The target was prefoldin subunit 6 from Babesia, possibly a single domain of it.

Target sequence: MEALVVEVNALRQQYRDVAAAHSQLLTQQNECTTELEILEDDAKIYKSTGPILTTQSKSDAMMTITKRMEYIAAELEKKSDAMTSLQKSIEDKCRKLDASSAQQNIARSN

Starting nanobody, numbered sequentially along the chain: QVQLVESGGGLVQAGGSLRLSCAASGRTESINAMGWFRQAPGKERESVAAIRLQSGRTHYADSVKGRFTISRDNSKNTVYLQMNSLKPEDTAVYYCAASRTAIIRSAEYYRYWGQGTQVTVSS

Folding the sequences together gives this model.
Amino acid sequence: MEALVVEVNALRQQYRDVAAAHSQLLTQQNECTTELEILEDDAKIYKSTGPILTTQSKSDAMMTITKRMEYIAAELEKKSDAMTSLQKSIEDKCRKLDASSAQQNIARSN
Amino acid sequence: QVQLVESGGGLVQAGGSLRLSCAASGRTESINAMGWFRQAPGKERESVAAIRLQSGRTHYADSVKGRFTISRDNSKNTVYLQMNSLKPEDTAVYYCAASRTAIIRSAEYYRYWGQGTQVTVSS
């Protein structure tokens, strides 16, 4: 009974930790999106106005940020899978906890 | 994995309208852009319209500006292409595509592709 409660609470803490990491990845994704918007839109403006930044330098920057976004996307998928697995484990153990509680209450009533 | 399913294609007379839909399913949490491409017989696949799913920023090919509108639903899992004032030159297979990046103008960054839906515009 108490061992099962301790296990559930540990899983809930793990879920919260993974959810926090997932939220941080969403923030990083938004930052990368903003950077890419500036670079992709500014490519035309820089050519029109004669900026110092070269086309190759912008292409390198966009490729670097794109690789970072692919990494973030893969990490988001991993964290989502972990959250789903932890939620299932929590639900299964809570179901066992409820069943165990009901059995103990019935035995005491008798 | 992301699966993309297009719908709404068909036969329409010149000057008419069609609305294409693309529903994304599977691992959609990491998709940052969706777009429409088209390919006519004997031609290269070309970009038509695209949208960054979070910001709503759009891009249109010059040939469709003012006639086509890309939009997304609140879930960000479905995008639409409203095609107005259709011309015979718009006849093509239209493909939905999705990217894990926010790049919207270059096909090479689109990782996921639908099967395509035929749009035929008759005179």

All structures and effects on binding came from computational prediction, and none was confirmed by experiment.

The first design put tyrosine in place of the binder's Asn32 (CDR1) and tryptophan in place of Ala102 (CDR3). Asn32 had hydrogen-bonded to target Gln29 and packed against Met69, while Ala102 lay against target Thr33, Leu36 and Met69. Compared with the starting design, the pair was predicted to reduce affinity sharply. No reliable pose emerged, perhaps because one or both rings were too bulky for these sites.

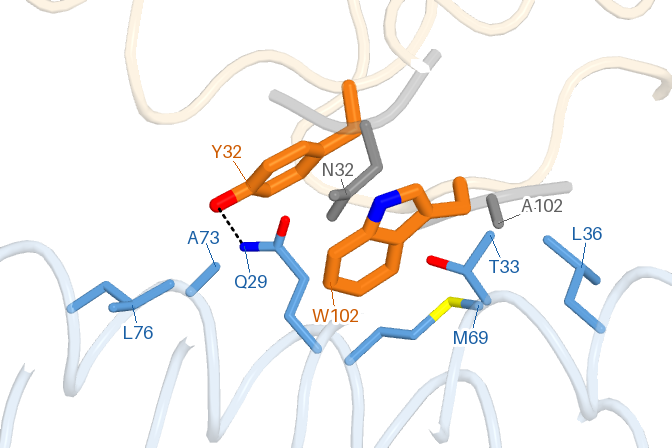
Tyr32 and Trp102 with target Gln29, Thr33, Leu36 and Met69; in close-ups, old side chains are gray, new ones orange and target residues blue. Here and below, any dashes link polar atoms that lie close in one sampled model; the text counts only contacts that most of the models share.

The second design had aspartate in place of Ser55 (CDR2), which grazed target Glu37, and tryptophan in place of Tyr109 (CDR3), which rested on target Thr66. With these swaps, predicted binding got far worse. The complex could not be modelled with confidence. A carboxylate beside Glu37 may have been repelled, though the larger ring could also have interfered.

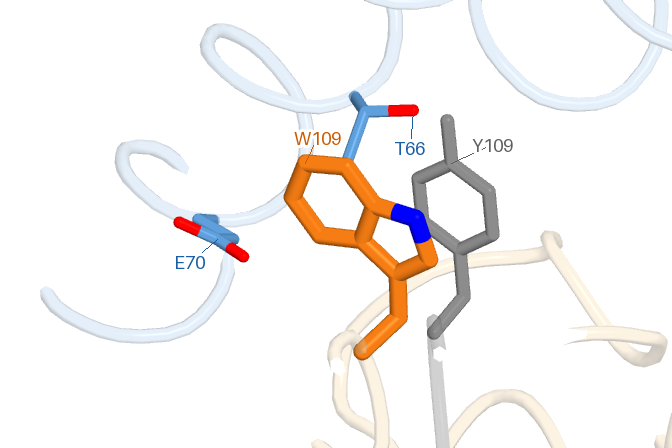
Tryptophan in place of Tyr109, with target Thr66 and Glu70.

The third design placed two swaps in CDR1: tyrosine in place of Arg27, and lysine in place of Asn32, the partner of target Gln29 and Met69. Arg27 had formed a salt bridge with target Asp81 and a hydrogen bond to the backbone of Glu77. The computed verdict was about neutral for binding, and the starting design remained the working design. Tyr27 only brushed target Ser80, and Lys32 packed on Gln29. Gains elsewhere, including a salt bridge from binder Arg57 to target Glu40, may have offset the losses.

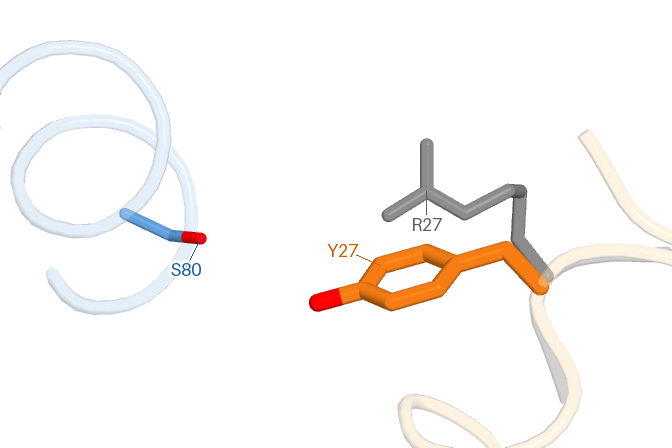
Tyrosine in place of Arg27 near target Ser80, with the old binder laid onto the new pose.

The fourth design used leucine in place of Arg52 (CDR2) and methionine in place of Arg100 (CDR3). Arg52 had formed salt bridges with target Glu37 and Glu40, and Arg100 with target Glu70 and Glu77. The pair appeared detrimental to predicted binding. The pose was uncertain, plausibly because neutral side chains could not pair with those glutamates.

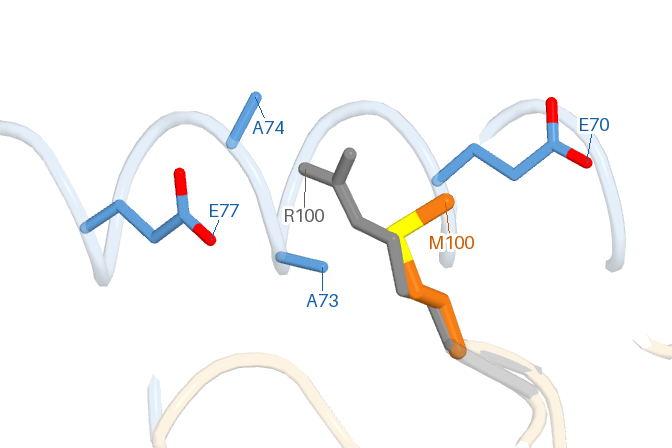
Methionine in place of Arg100, with target Glu70, Ala73, Ala74 and Glu77.

The fifth design carried arginine in place of Ser55, at the edge of target Glu37, and glycine in place of Arg57 (CDR2), which packed on Glu37 and paired with target Asp41. Predicted affinity came out roughly flat, so neither swap was kept. Gly57 made no lasting contact, but Arg55 packed on target Thr33 and formed a salt bridge with Glu37. The new arginine probably stood in for the old one on this acidic patch.

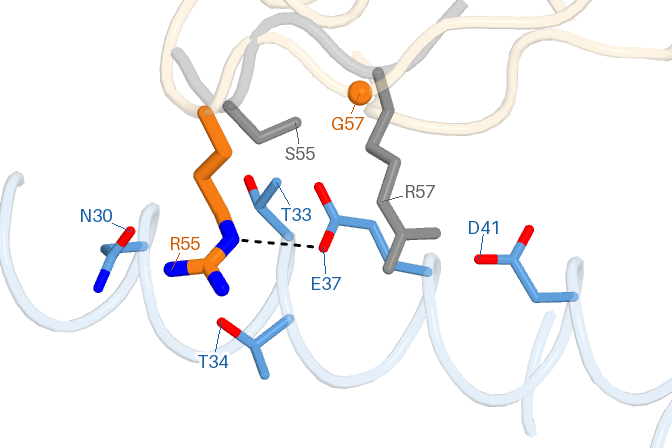
Arginine in place of Ser55 and glycine in place of Arg57, with target Thr33, Glu37 and Asp41.

The sixth design had arginine in place of Ser30 (CDR1) and methionine in place of Arg57. Ser30 had touched target Ala73 and hydrogen-bonded to Glu77, and Arg57 had paired with target Asp41. Relative to the working design, it probably bound far worse, going by the prediction. No dependable pose was found. CDR2 had lost a charge with no replacement nearby, and Arg30 may also have been crowded.

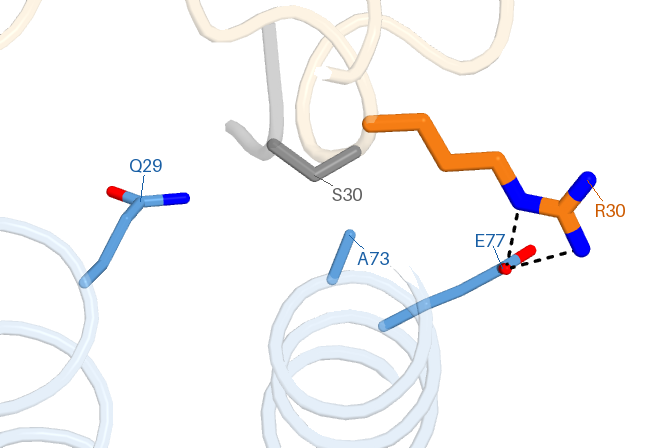
Arginine in place of Ser30, with target Gln29, Ala73 and Glu77.

The seventh design put serine in place of Asn32, which bonded to target Gln29, and glutamate in place of Arg57, which faced target Glu37 and Asp41. Compared with the working design, these swaps were predicted to reduce affinity greatly. The binder found no convincing pose. Reversing the charge beside two target carboxylates was the likelier cause.

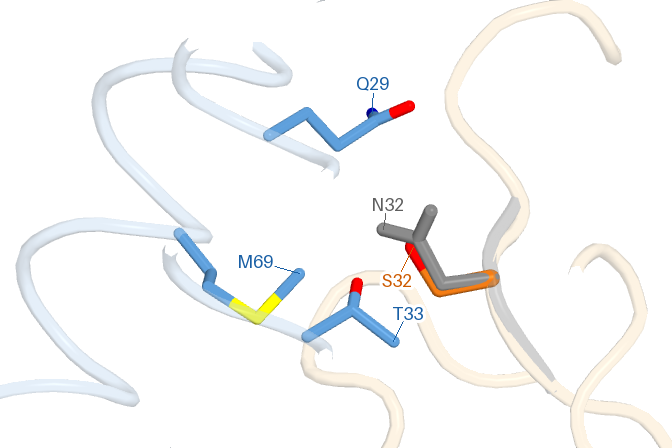
Serine in place of Asn32 near target Gln29, Thr33 and Met69, with the variant laid onto the earlier design's pose.

The eighth design combined lysine in place of Asn32, next to target Gln29 and Met69, with glycine in place of Arg105 (CDR3). Arg105 had contacted target Glu40 and paired with Asp41, but lay close to the positive Lys44. Here predicted binding got better, and this became the working design. Lys32 packed on Gln29, and Gly105 held no stable contact. The pose shifted, with binder Arg57 gaining a salt bridge to target Glu40 and Arg27 leaving target Glu77. Relief of repulsion from Lys44 may have helped, although neither swap was tested alone.

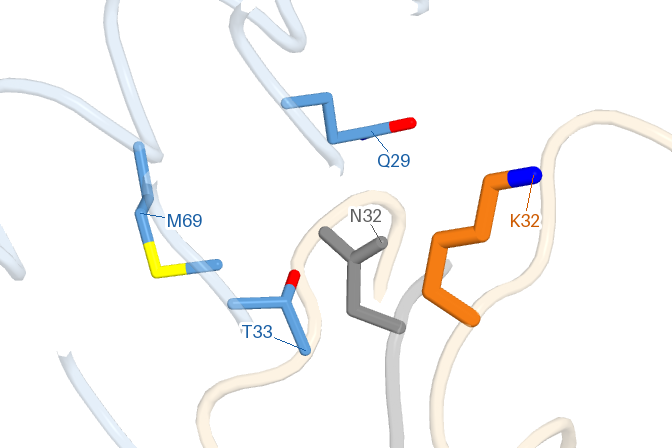
Lysine in place of Asn32, with target Gln29, Thr33 and Met69.

The ninth design had tyrosine in place of Ser55, by then hydrogen-bonded to target Glu37, and tyrosine in place of Glu108 (CDR3), which had no regular partner. The computed verdict was strongly destabilizing for binding. With no trustworthy pose the cause stayed unclear, though a rigid ring at 55 may have fitted poorly beside Glu37.

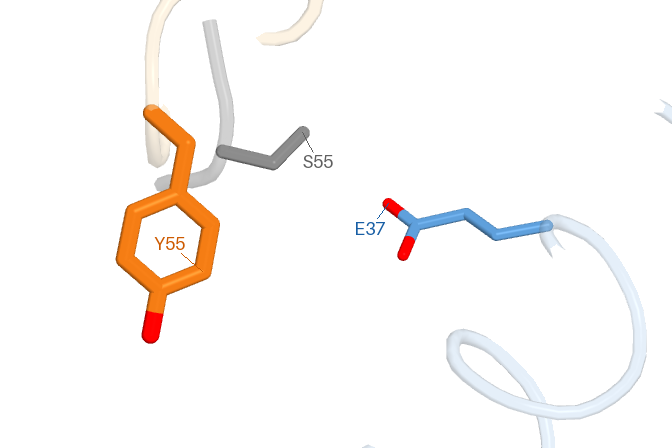
Tyrosine in place of Ser55, with target Glu37.

The tenth design used asparagine in place of Arg57 and lysine in place of Tyr109. Arg57 had engaged target Glu37, Glu40 and Asp41, while Tyr109 hydrogen-bonded to target Thr66 and packed on Glu70. The swaps appeared harmful to modelled binding. Asn57 hardly reached Glu37, and Lys109 formed a salt bridge with Glu70. That new pairing apparently did not repay the lost salt bridges and ring packing.

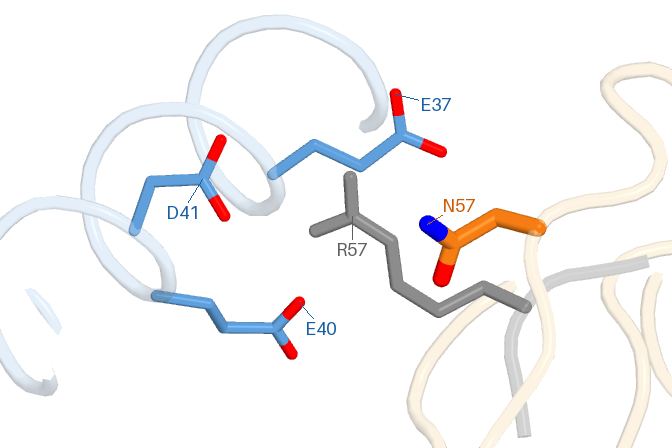
Asparagine in place of Arg57, with target Glu37, Glu40 and Asp41.

The eleventh design changed CDR3, with tyrosine in place of Ile103, which packed on target Thr66 and Met69, and tyrosine in place of Gly105, which had no steady partner. Predicted affinity went up, and both swaps entered the working design. Tyr103 lay on Thr66, while Tyr105 hydrogen-bonded to target Glu40 and packed on it and Met62. Binder Arg100 and Arg111 regained salt bridges to target Glu70. Tyr105 plausibly filled vacant space without returning a positive charge to the vicinity of target Lys44, though the credit could not be divided.

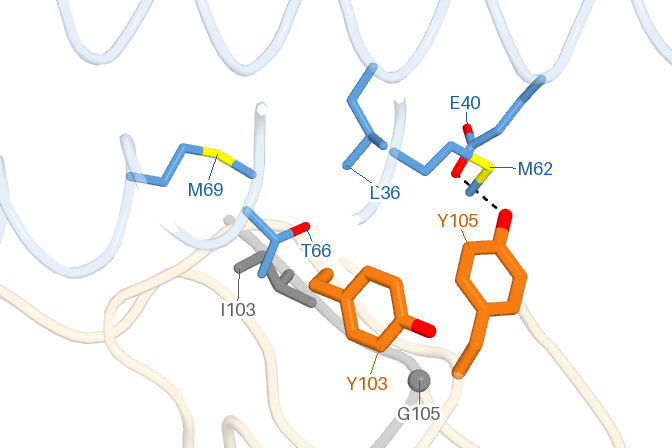
Tyrosines in place of Ile103 and Gly105, with target Glu40, Met62, Thr66 and Met69.

The twelfth design had isoleucine in place of Arg52, the partner of target Glu37 and Glu40, and leucine in place of Arg100, the partner of target Glu70 and Glu77. Relative to the working design, it was expected to bind far worse. It yielded no credible pose, again suggesting that hydrophobic side chains could not replace these charge pairs.

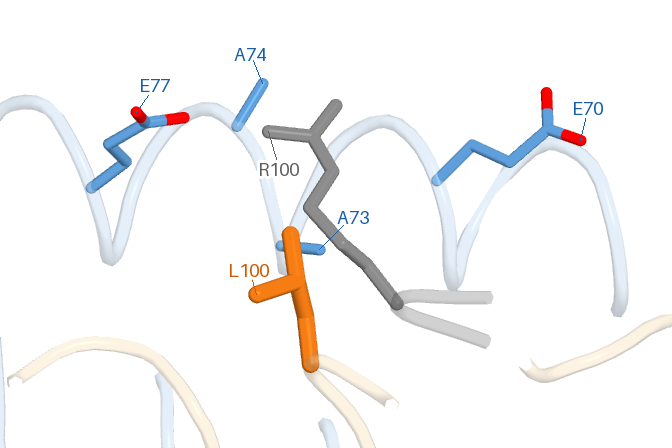
Leucine in place of Arg100, with target Glu70, Ala73, Ala74 and Glu77.

The thirteenth design put glutamate in place of Tyr103, which lay on target Thr66, and tryptophan in place of Tyr112 (CDR3), which skimmed target Glu77. Compared with the working design, the pair was predicted to reduce affinity. Glu103 still packed on Thr66 and added a hydrogen bond to it, Trp112 made no steady contact, and binder Lys32 lost a hydrogen bond to target Gln29. These changes did not clearly explain the drop, though extra negative charge may have suited the acidic surface poorly.

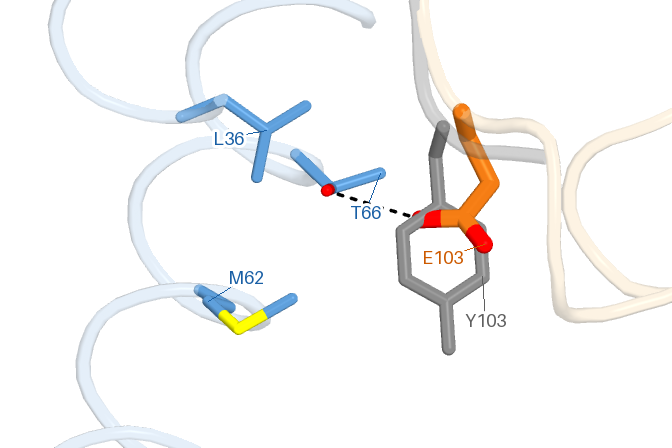
Glutamate in place of Tyr103, with target Leu36, Met62 and Thr66.

The fourteenth design carried asparagine in place of Arg52, which paired with target Glu37 and Glu40, and proline in place of Ala102, which touched target Thr33 and Met69. When it came to these swaps, predicted binding got much worse. Asn52 fell out of contact, while Pro102 packed on target Leu36 and Met69. The missing salt bridges seemed the more likely cause, although proline may also have constrained the loop.

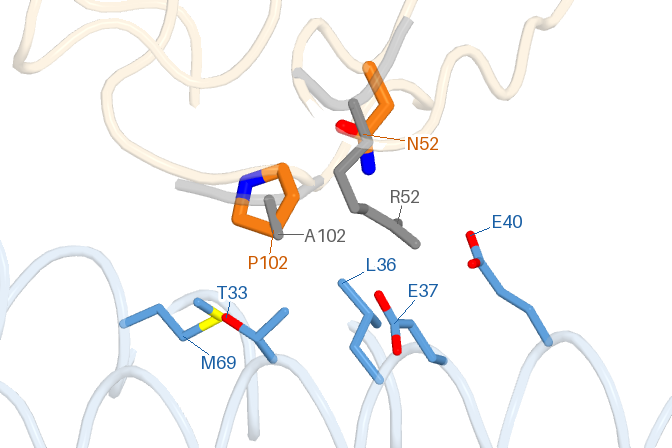
Proline in place of Ala102 and asparagine in place of Arg52, with target Thr33, Leu36, Glu37, Glu40 and Met69.

The fifteenth design had threonine in place of Ser30, which no longer held a steady contact, and serine in place of Lys32, which packed on and hydrogen-bonded to target Gln29. The computed verdict was stabilizing for binding, and this became the working design. Thr30 packed against target Ala73, Leu76 and Glu77, and Ser32 kept the bond to Gln29. Binder Gln1 and Arg27 gained bonds to target Glu77 and Ser80, respectively. The added methyl group and shorter neighbor may together have seated CDR1 more closely. Ser32's presence here also pointed to Glu57 as the trouble in the seventh design.

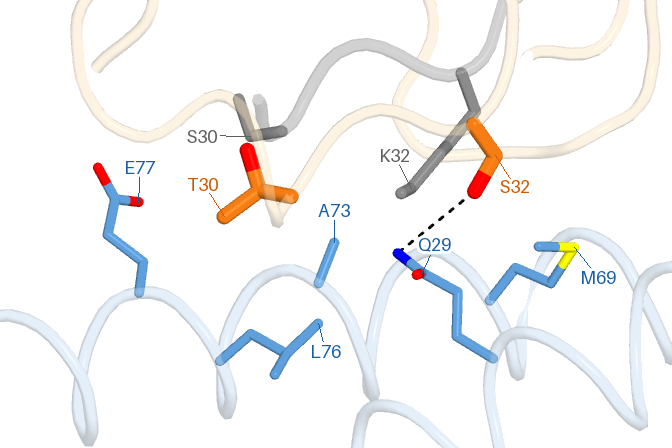
Threonine in place of Ser30 and serine in place of Lys32, with target Gln29, Ala73, Leu76 and Glu77.

The sixteenth design used lysine in place of Arg100 and lysine in place of Tyr105. Arg100 had paired with target Glu70 and packed on Ala73 and Ala74, while Tyr105 bonded to target Glu40. The swaps appeared highly detrimental to predicted binding. Lys100 retained only Ala73, Lys105 had no lasting contact, and binder Arg27 left target Ser80 and Thr84. Charge alone seemed unable to reproduce arginine's reach at 100, though losing Tyr105 could also have mattered.

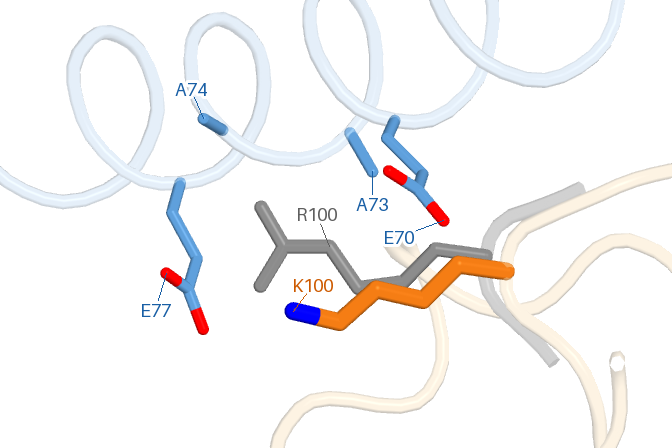
Lysine in place of Arg100, with target Glu70, Ala73, Ala74 and Glu77.

The seventeenth design had asparagine in place of Ser55, bonded to target Glu37, and asparagine in place of Arg100, paired with target Glu70. Predicted affinity went steeply down. Asn55 preserved its hydrogen bond, whereas Asn100 touched only target Ala73, and binder Gln1 and Arg27 lost contacts. The broken salt bridge to Glu70 was the more plausible explanation.

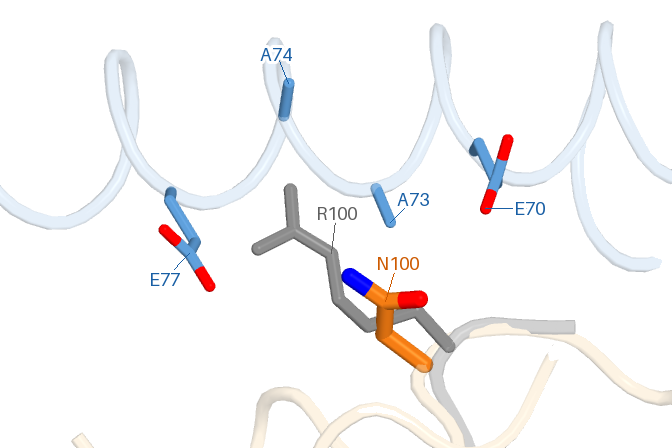
Asparagine in place of Arg100, with target Glu70, Ala73, Ala74 and Glu77.

The eighteenth design put aspartate in place of Thr30, packed on target Ala73, Leu76 and Glu77, and histidine in place of Arg57, which formed salt bridges with target Glu37, Glu40 and Asp41. Relative to the working design, it was expected to bind far worse. Asp30 only grazed target Glu77 and Ser80, and His57 scarcely met Glu37 and Glu40. Aspartate was probably repelled by Glu77, and the shorter, largely neutral histidine likely could not sustain the salt bridges.

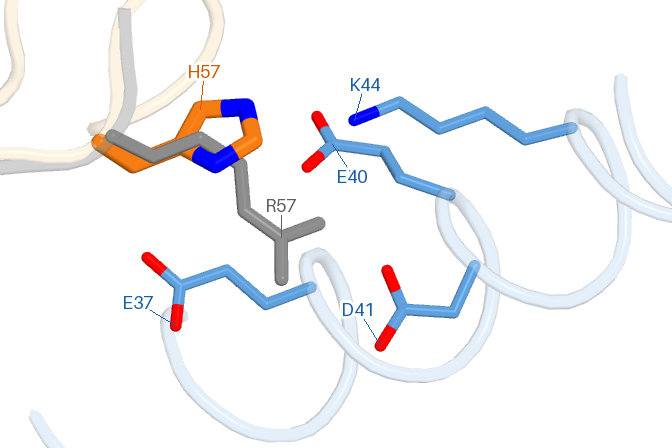
Histidine in place of Arg57, with target Glu37, Glu40, Asp41 and Lys44.

The fifteenth design was the best overall, with a confidently modelled interface and far better predicted binding than the start. It carried threonine in place of Ser30, serine in place of Asn32, and tyrosines in place of Ile103 and Arg105.

Final sequence: QVQLVESGGGLVQAGGSLRLSCAASGRTETISAMGWFRQAPGKERESVAAIRLQSGRTHYADSVKGRFTISRDNSKNTVYLQMNSLKPEDTAVYYCAASRTAYIYSAEYYRYWGQGTQVTVSS

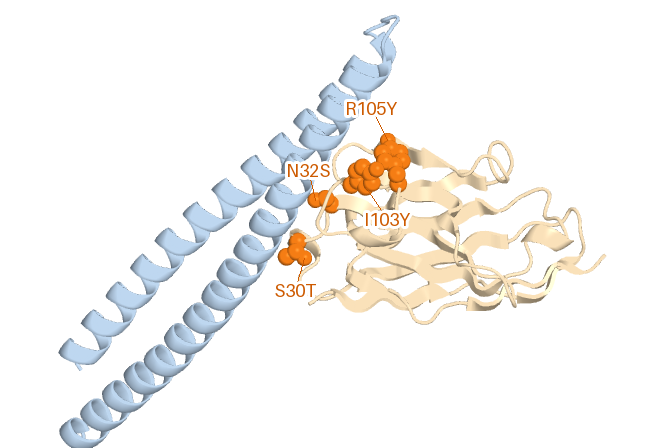
The final complex, with the target pale blue, the binder pale orange and side chains that differ from the start as orange spheres.

Overall, the predictions favored arginines facing the target's acidic helical surface. Binder Arg52 and Arg57 served target Glu37, Glu40 and Asp41, while Arg100 and Arg111 served target Glu70. Every design that replaced Arg52 or Arg100 fared worse, always alongside another swap, and losing Arg57 was tolerated only with an arginine added at 55. Arg27 paired with target Asp81 but seemed more replaceable.

Around these charges, the predictions favored small binder side chains: threonine at 30 against target Ala73 and Leu76, serine at 32 and 55 for hydrogen bonds to target Gln29 and Glu37, and alanine at 102 against target Thr33 and Met69. Tyrosines suited binder positions 103 and 109 over target Thr66, and 105 at target Glu40. The predictions argued against new acidic residues at the interface, bulky rings at binder positions 32, 55 and 102, and a positive charge at 105 near target Lys44, although each of these lessons rested on paired swaps.